Scientist: The target is a plasmid stabilization system protein from Flavobacteriales, with this sequence: MDFSYKFLPTSEKDIEEATKYYADISVKVLKNFNKQLDLAIDRIITNPYFQKRHRNVRAFTVKKFPYIIFYEISEDEKMIYILSVFCTHQNPEKYP

The starting design is a 63-residue minibinder: MSAEEAKRLKELFVEQMAAAKKEMLDKLNAVGDEDFEARDRIIGQFFEDIATLYSTYERKAAQ

A model of the two together, with the target as the first chain:
């Protein structure tokens, strides 16, 4: 089952903030963050129903980084809407 | 809806999501790390808040 995905304004803002944070650390860290984020999204679109659900919202953890992806599935559109890319640290200065 | 209304709707959605995240983190900080039941309730409420915010945004964006 081929799902497309889309970032909503909320998750676009989250990624912009994460990108700025990791870019200030190093290009290498930023590239690894983007790689892990891409892998997490690939896992979601490959098997979107596997993740635990709470009221239609599902969560998937980005490996090696303190971020959780919250998303919803639209079966009619075959679309996954990325609602948030939430940092679990209030102070993300501490790279995992 | 007009481009201006759509822009304001997106900005509000972003602001409301940020407020919900701050509220959840503040509540988690106010309870101890070992109060697992309270922490589970706070996180569950955040899931409900996200679902409500997106549903409201989706409904208004479709107008």
């Amino acid at each position: 089952m081929d799902f497309s995905y889309k970032f909503l304004p909320t998750s676009e803002k989250d990624i912009e903030e994460a990108t700025k944070y990791y870019a200030d650390i190093s290009v290498k860290v930023l590239k690894n963050f983007n790689k892990q984020l891409d892998l997490a999204i690939d896992r979601i679109i490959t098997n979107p129903y596997f993740q635990k659900r709470h009221r239609n919202v599902r969560a998937f953890t980005v490996k090696k980084f303190p971020y959780i992806i919250f998303y919803e599935i639209s079966e009619d559109e075959k679309m996954i809407y990325i609602l948030s890319v939430f940092c679990t640290h209030q102070n993300p200065e501490k790279y995992p | 809806m007009s481009a201006e209304e759509a822009k304001r709707l997106k900005e509000l959605f972003v602001e409301q999501m940020a407020a919900a995240k701050k509220e959840m983190l503040d509540k988690l900080n106010a309870v101890g790390d070992e109060d697992f039941e309270a922490r589970d309730r706070i996180i569950g409420q955040f899931f409900e808040d996200i679902a409500t915010l997106y549903s409201t945004y989706e409904r208004k964006a479709a107008q």

How does it sit on the target?

Colleague: It uses two helices. On the first, binder K10, F13, V14 and M17 gather around target P9 and T10, binder K21 forms a salt bridge with target D14, and binder M24 and L25 meet target F86. On the second, binder F46, F47, I50 and Y54 cover a strand surface that includes target V57, F70 and L83. All structures and outcomes here are computed rather than measured, with each effect drawn from a comparison of predicted interfaces.

Scientist: In the first round, does F13R+L25I cost us anything in binding to the target?

Colleague: Yes, predicted binding drops. In the first helix, binder F13 rests against target L8, P9 and T10, and binder L25 against target F86 and Q90. The variant cannot be placed reliably, so its contacts are unknown. A charge replacing an aromatic ring may be unwelcome, but neither replacement is isolated. The start remains the working design.

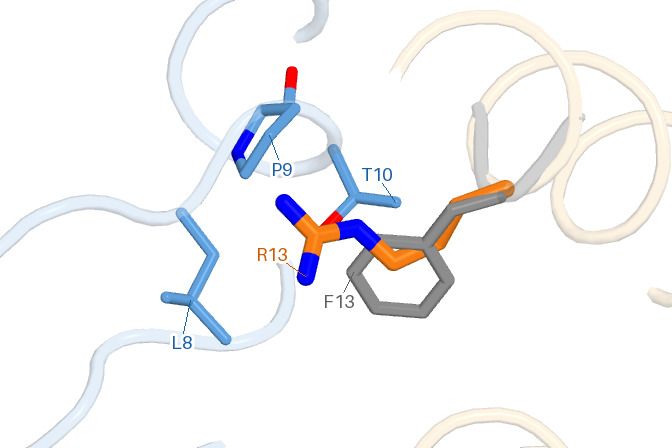
F13R is overlaid on the earlier design's pose near target L8, P9 and T10, with the old side chain gray, the new one orange and target residues blue. These views use one predicted model apiece and draw its polar contacts as dashes; only those that persist from model to model count as bonds in the text.

Scientist: Is the F47A variant going to bind the target worse?

Colleague: No, it is predicted to bind far better. Binder F47, in the second helix, touches target H54, V57, A59 and F70, and alanine keeps all but A59. Binder I43 now reaches target I68 and F70, and binder L28 reaches target T88, although the salt bridge from binder E48 to target R55 goes. The ring probably props the surfaces apart, while a methyl group lets them settle. F47A enters the working design.

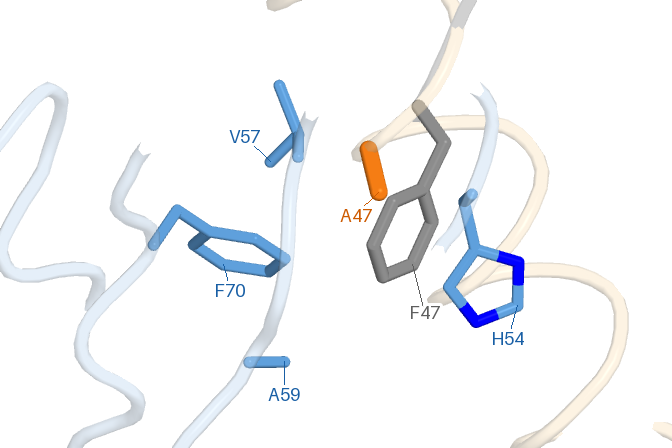
F47A is shown with target H54, V57, A59 and F70.

Scientist: Does R39N+Y54R leave binding intact?

Colleague: No, it badly impairs modelled binding. Both positions are in the second helix. Binder R39 grazes target T88 and H89, while asparagine finds no lasting contact. Binder Y54 lies against target L8, E72 and L83; arginine stays there and pairs with E72, but binder L28, I43 and A47 each lose some packing. A charge may suit this partly nonpolar patch poorly, though R39N could share the blame. We keep neither.

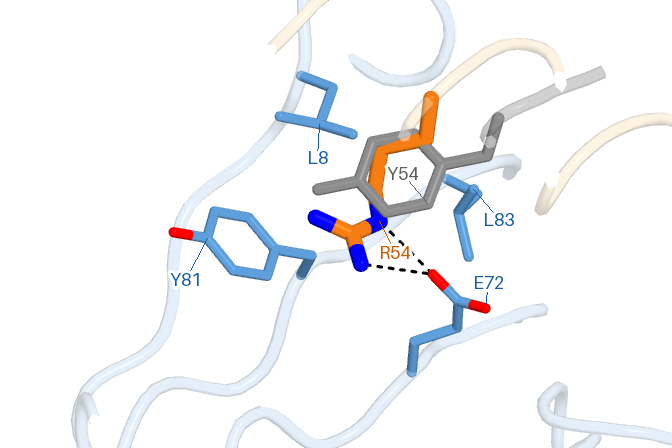
Y54R is shown with target L8, E72, Y81 and L83.

Scientist: Does F13R+L25F cost us any binding?

Colleague: Yes, the predicted loss is large, so the working design stands. Binder F13 normally covers target L8 and T10, and binder L25 meets target F86, but the variant has no trustworthy placement to compare. F13R is common to both poorly placed variants, which makes it a suspect, yet position 25 changes each time too.

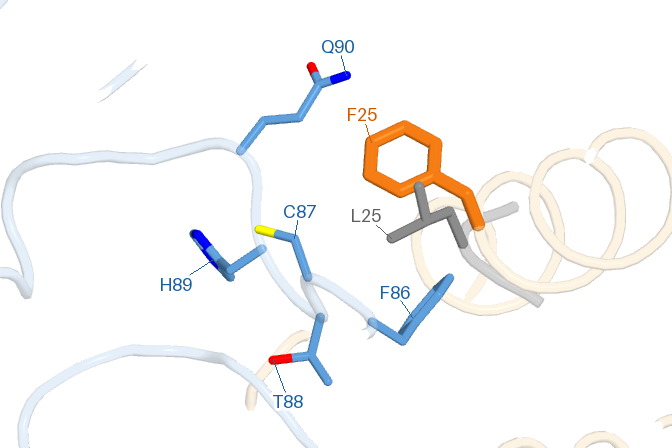
L25F is shown with the target stretch from F86 to Q90.

Scientist: Is I50M going to bind worse?

Colleague: Yes, worse in the prediction. Binder I50, in the second helix, fits against target V57, F70 and L83. Methionine keeps F70 and L83 but loses V57, as does neighbouring binder A51. The compact, branched isoleucine seems to fill this space better than a long, flexible chain, and it stays.

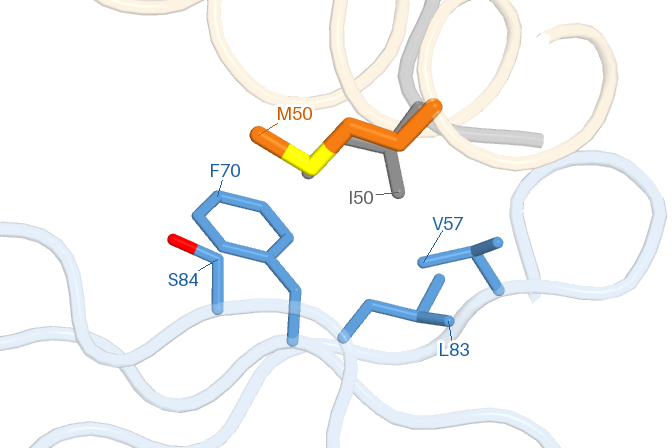
I50M is shown with target V57, F70, L83 and S84.

Scientist: Does A30K leave binding intact?

Colleague: Yes, predicted binding is essentially untouched. Binder position 30, in the first helix, makes no persistent contact with the target as either alanine or lysine, which probably explains the tolerance. The working design keeps alanine.

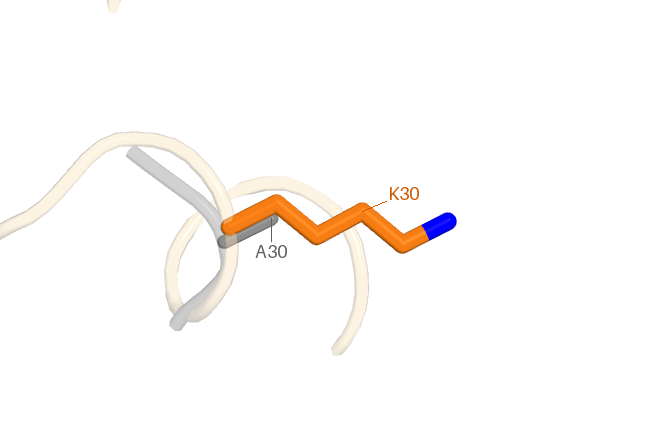
A30K is shown, with no target residue near enough to draw.

Scientist: Is there a binding cost to L25Y+F46Y?

Colleague: Yes, binding is expected to weaken. At binder 25, tyrosine extends from target F86 to C87, Q90 and N91, and hydrogen bonds to the C87 backbone. At binder 46, it retains target F70 and adds a hydrogen bond to target S84. Meanwhile binder V14 loses target P9 and K13, and binder K21 loses target F86. The added bulk may displace the first helix, outweighing the new bonds, but the two effects cannot be separated. Neither carries forward.

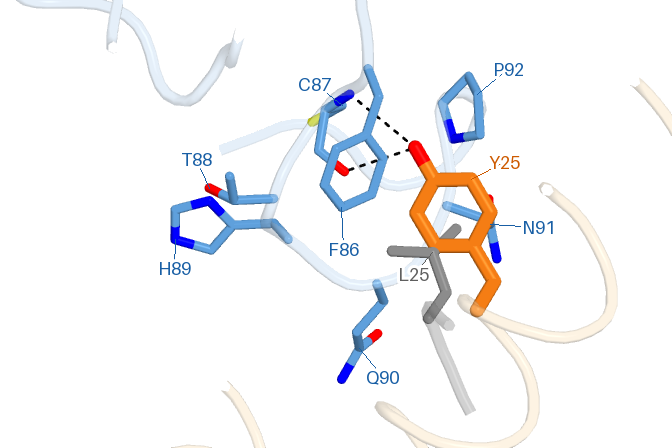
L25Y is shown with the target stretch from F86 to P92.

Scientist: Will the R39G variant bind worse?

Colleague: Yes, it is predicted to. Glycine gives up the light contact of binder R39 with target T88 and H89, which hardly explains the drop by itself. Glycine also favors helices poorly, so it may loosen this part of the second helix. Arginine stays.

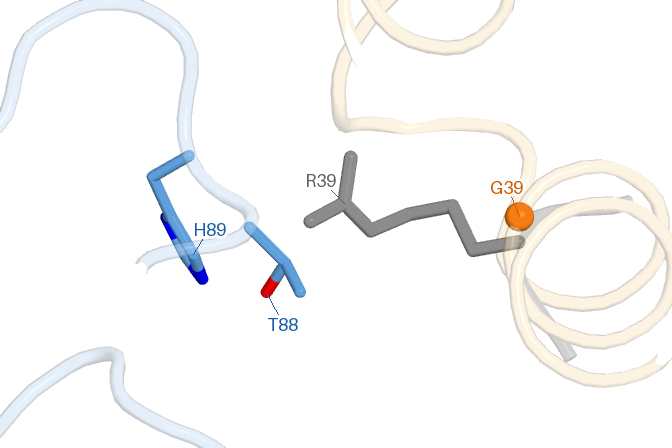
R39G is shown with target T88 and H89.

Scientist: Does K21W leave binding intact?

Colleague: No, computed binding suffers severely. Binder K21, in the first helix, pairs its charge with target D14 and lays its chain against target F86. With tryptophan, no dependable bound arrangement emerges. I infer that a large, rigid ring is a poor match for this spot beside an acidic group. We retain lysine.

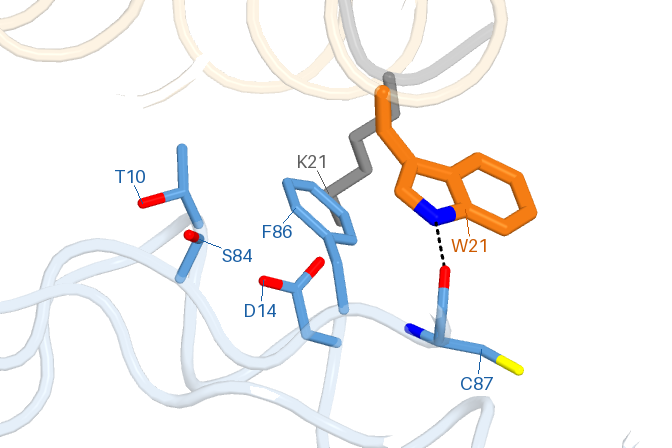
K21W is shown with target T10, D14, S84, F86 and C87.

Scientist: Does I43H cost us anything?

Colleague: Yes, a great deal of predicted binding. Binder I43, in the second helix, contacts target I68 and F70. Histidine holds only I68, and binder L28 also parts from target T88. A flat, polar ring is probably a poor substitute for branched hydrocarbon on this greasy patch, so isoleucine remains.

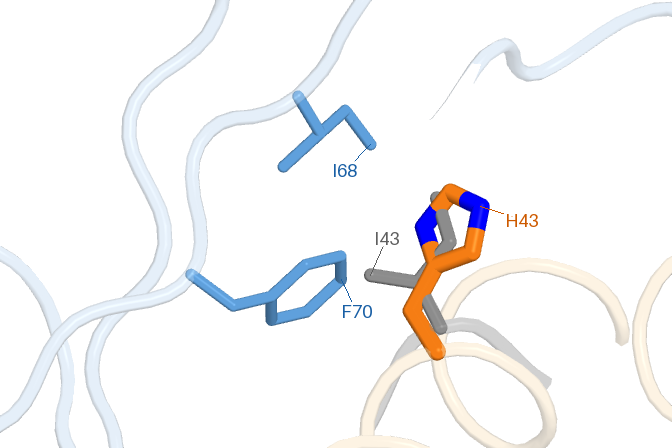
I43H is shown with target I68 and F70.

Scientist: Is A47W going to bind the target worse?

Colleague: Yes, far worse as modelled. Binder A47 touches target H54, V57 and F70. Tryptophan adds target K52, R53, R58 and A59, plus a hydrogen bond to the V57 backbone. However, binder F13, V14 and I43 lose target L8, K13 and F70, respectively. As with phenylalanine here, bulk appears to buy local contact at the expense of the wider fit. Alanine stays.

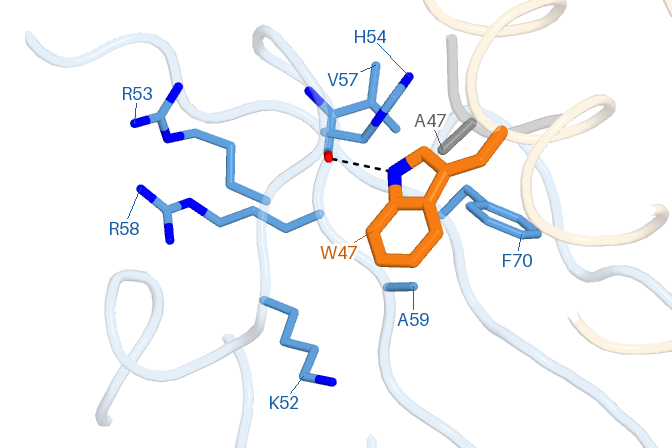
A47W is shown with target K52, R53, H54, V57, R58, A59 and F70.

Scientist: Does binding stay intact with M17R?

Colleague: No, it is predicted to fall sharply. Binder M17, in the first helix, rests on target T10. Arginine keeps that and adds packing with target F86, a salt bridge to D14 and a hydrogen bond to the L83 backbone. Yet binder K10 and V14 lose target P9, and binder F13 loses target L8. Burying a charge close to binder K21 and disturbing that packing may cost more than the new bonds repay. We keep methionine.

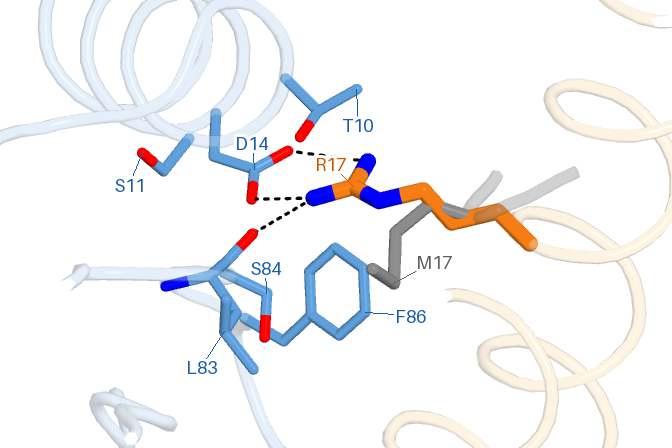
M17R is shown with target T10, S11, D14, L83, S84 and F86.

Scientist: Does F46L cost us anything in binding?

Colleague: No, it brings a large predicted gain. Binder F46, in the second helix, meets target F70, whereas leucine meets both F70 and F86. Binder L28 also gains target F86 as binder M24 loses it, and binder L25 and D26 reach target Q90. Leucine is still hydrophobic, and its smaller shape probably nests better among the target's rings. F46L joins F47A in the working design.

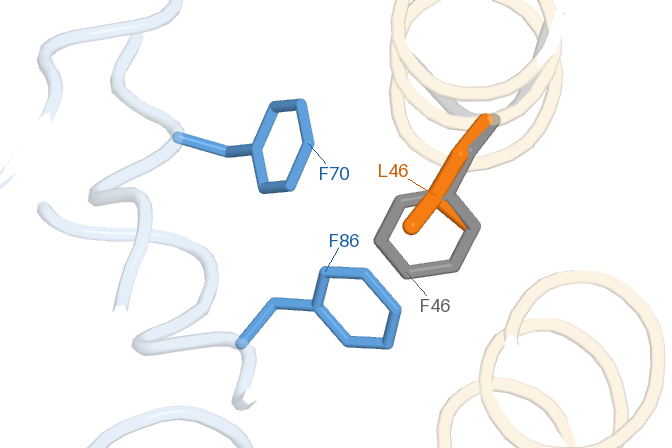
F46L is shown with target F70 and F86.

Scientist: Is K10L+E58K going to bind worse?

Colleague: No, better, according to the prediction. Binder position 10, in the first helix, touches target P9 as lysine or leucine, and leucine may suit that nonpolar ring. In the second helix, binder E58 puts a negative charge near target E72, and lysine turns that into a salt bridge. Binder R39 also gains a hydrogen bond to the target T88 backbone, while some packing elsewhere goes. The charge reversal is a plausible cause, but this round does not isolate it. Both replacements carry forward.

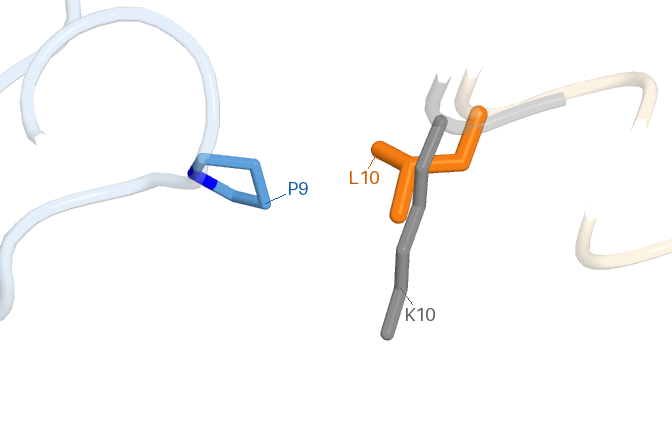
K10L is shown with target P9.

Scientist: Does K21Q leave binding intact?

Colleague: Yes, modelled binding is about unchanged. Glutamine trades the salt bridge between binder K21 and target D14 for a hydrogen bond, and preserves the bond to target S84 and the packing with F86. Taken with the tryptophan result, this suggests that a slender polar side chain matters more than a formal charge. The working design retains lysine.

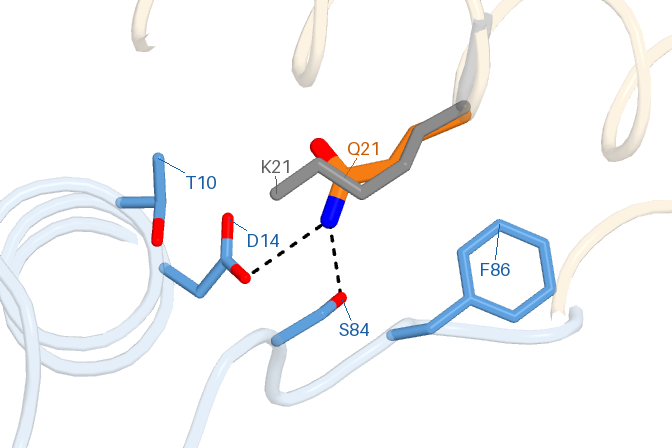
K21Q is shown with target T10, D14, S84 and F86.

Scientist: Does D26T cost us any binding?

Colleague: No cost is predicted; binding holds. Binder D26, in the first helix, only brushes target Q90 in the working design, and threonine has no stable partner. The bond from binder R39 to target T88 goes, while binder E48 gains contact with target H54. Position 26 looks peripheral, and aspartate stays.

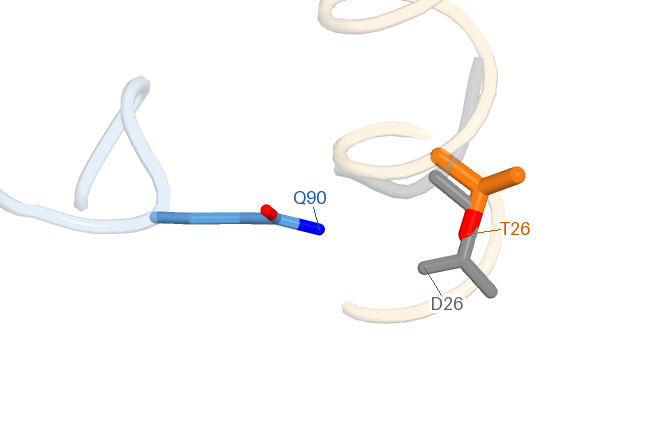
D26T is shown with target Q90.

Scientist: Is Y54F going to bind the target worse?

Colleague: No, it is expected to bind about equally. Phenylalanine preserves the contacts of binder Y54 with target L8, E72 and L83, and adds target Y81. The ring seems to do the work, with little need for the hydroxyl. We keep tyrosine.

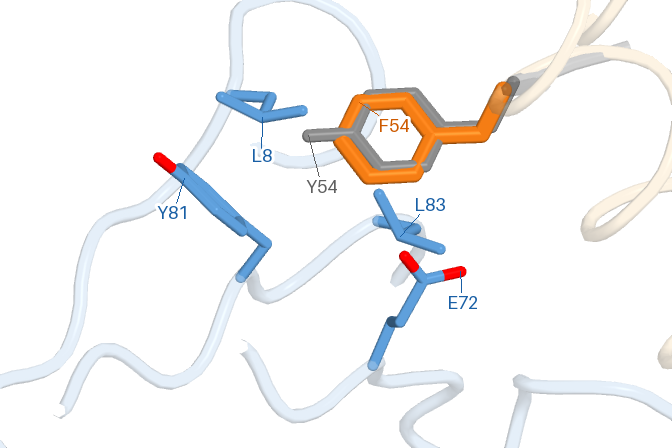
Y54F is shown with target L8, E72, Y81 and L83.

Scientist: Which design is best overall?

Colleague: The one carrying K10L+F46L+F47A+E58K. It is predicted to bind far better than the start, and its interface is modelled with confidence. Its sequence is: MSAEEAKRLLELFVEQMAAAKKEMLDKLNAVGDEDFEARDRIIGQLAEDIATLYSTYKRKAAQ

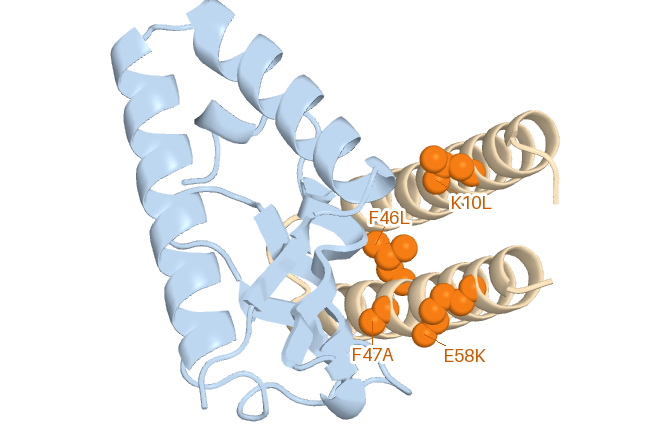
The whole final complex has the target in pale blue and the binder in pale orange, with side chains that differ from the start as orange spheres.

Scientist: So what does this target want from a binder?

Colleague: The predictions favor a closely fitted hydrophobic face over target I68, F70, L83 and F86. On the binder, that means isoleucine at 43 and 50, leucine at 46, a small residue such as alanine at 47, and an aromatic ring at 54. In the first helix, they favor methionine over arginine at 17, and lysine or glutamine at 21 facing target D14 and S84. Leucine at binder 10 and 25, phenylalanine at 13 and a positive charge at 58 opposite target E72 have support only from paired replacements. Binder 26 and 30 appear tolerant.

They disfavor large rings at binder 21 and 47, histidine at 43, methionine at 50 and glycine at 39. Extra hydrogen bonds or salt bridges are a poor bargain in these predictions when they disturb the seating of the helices without enough in return.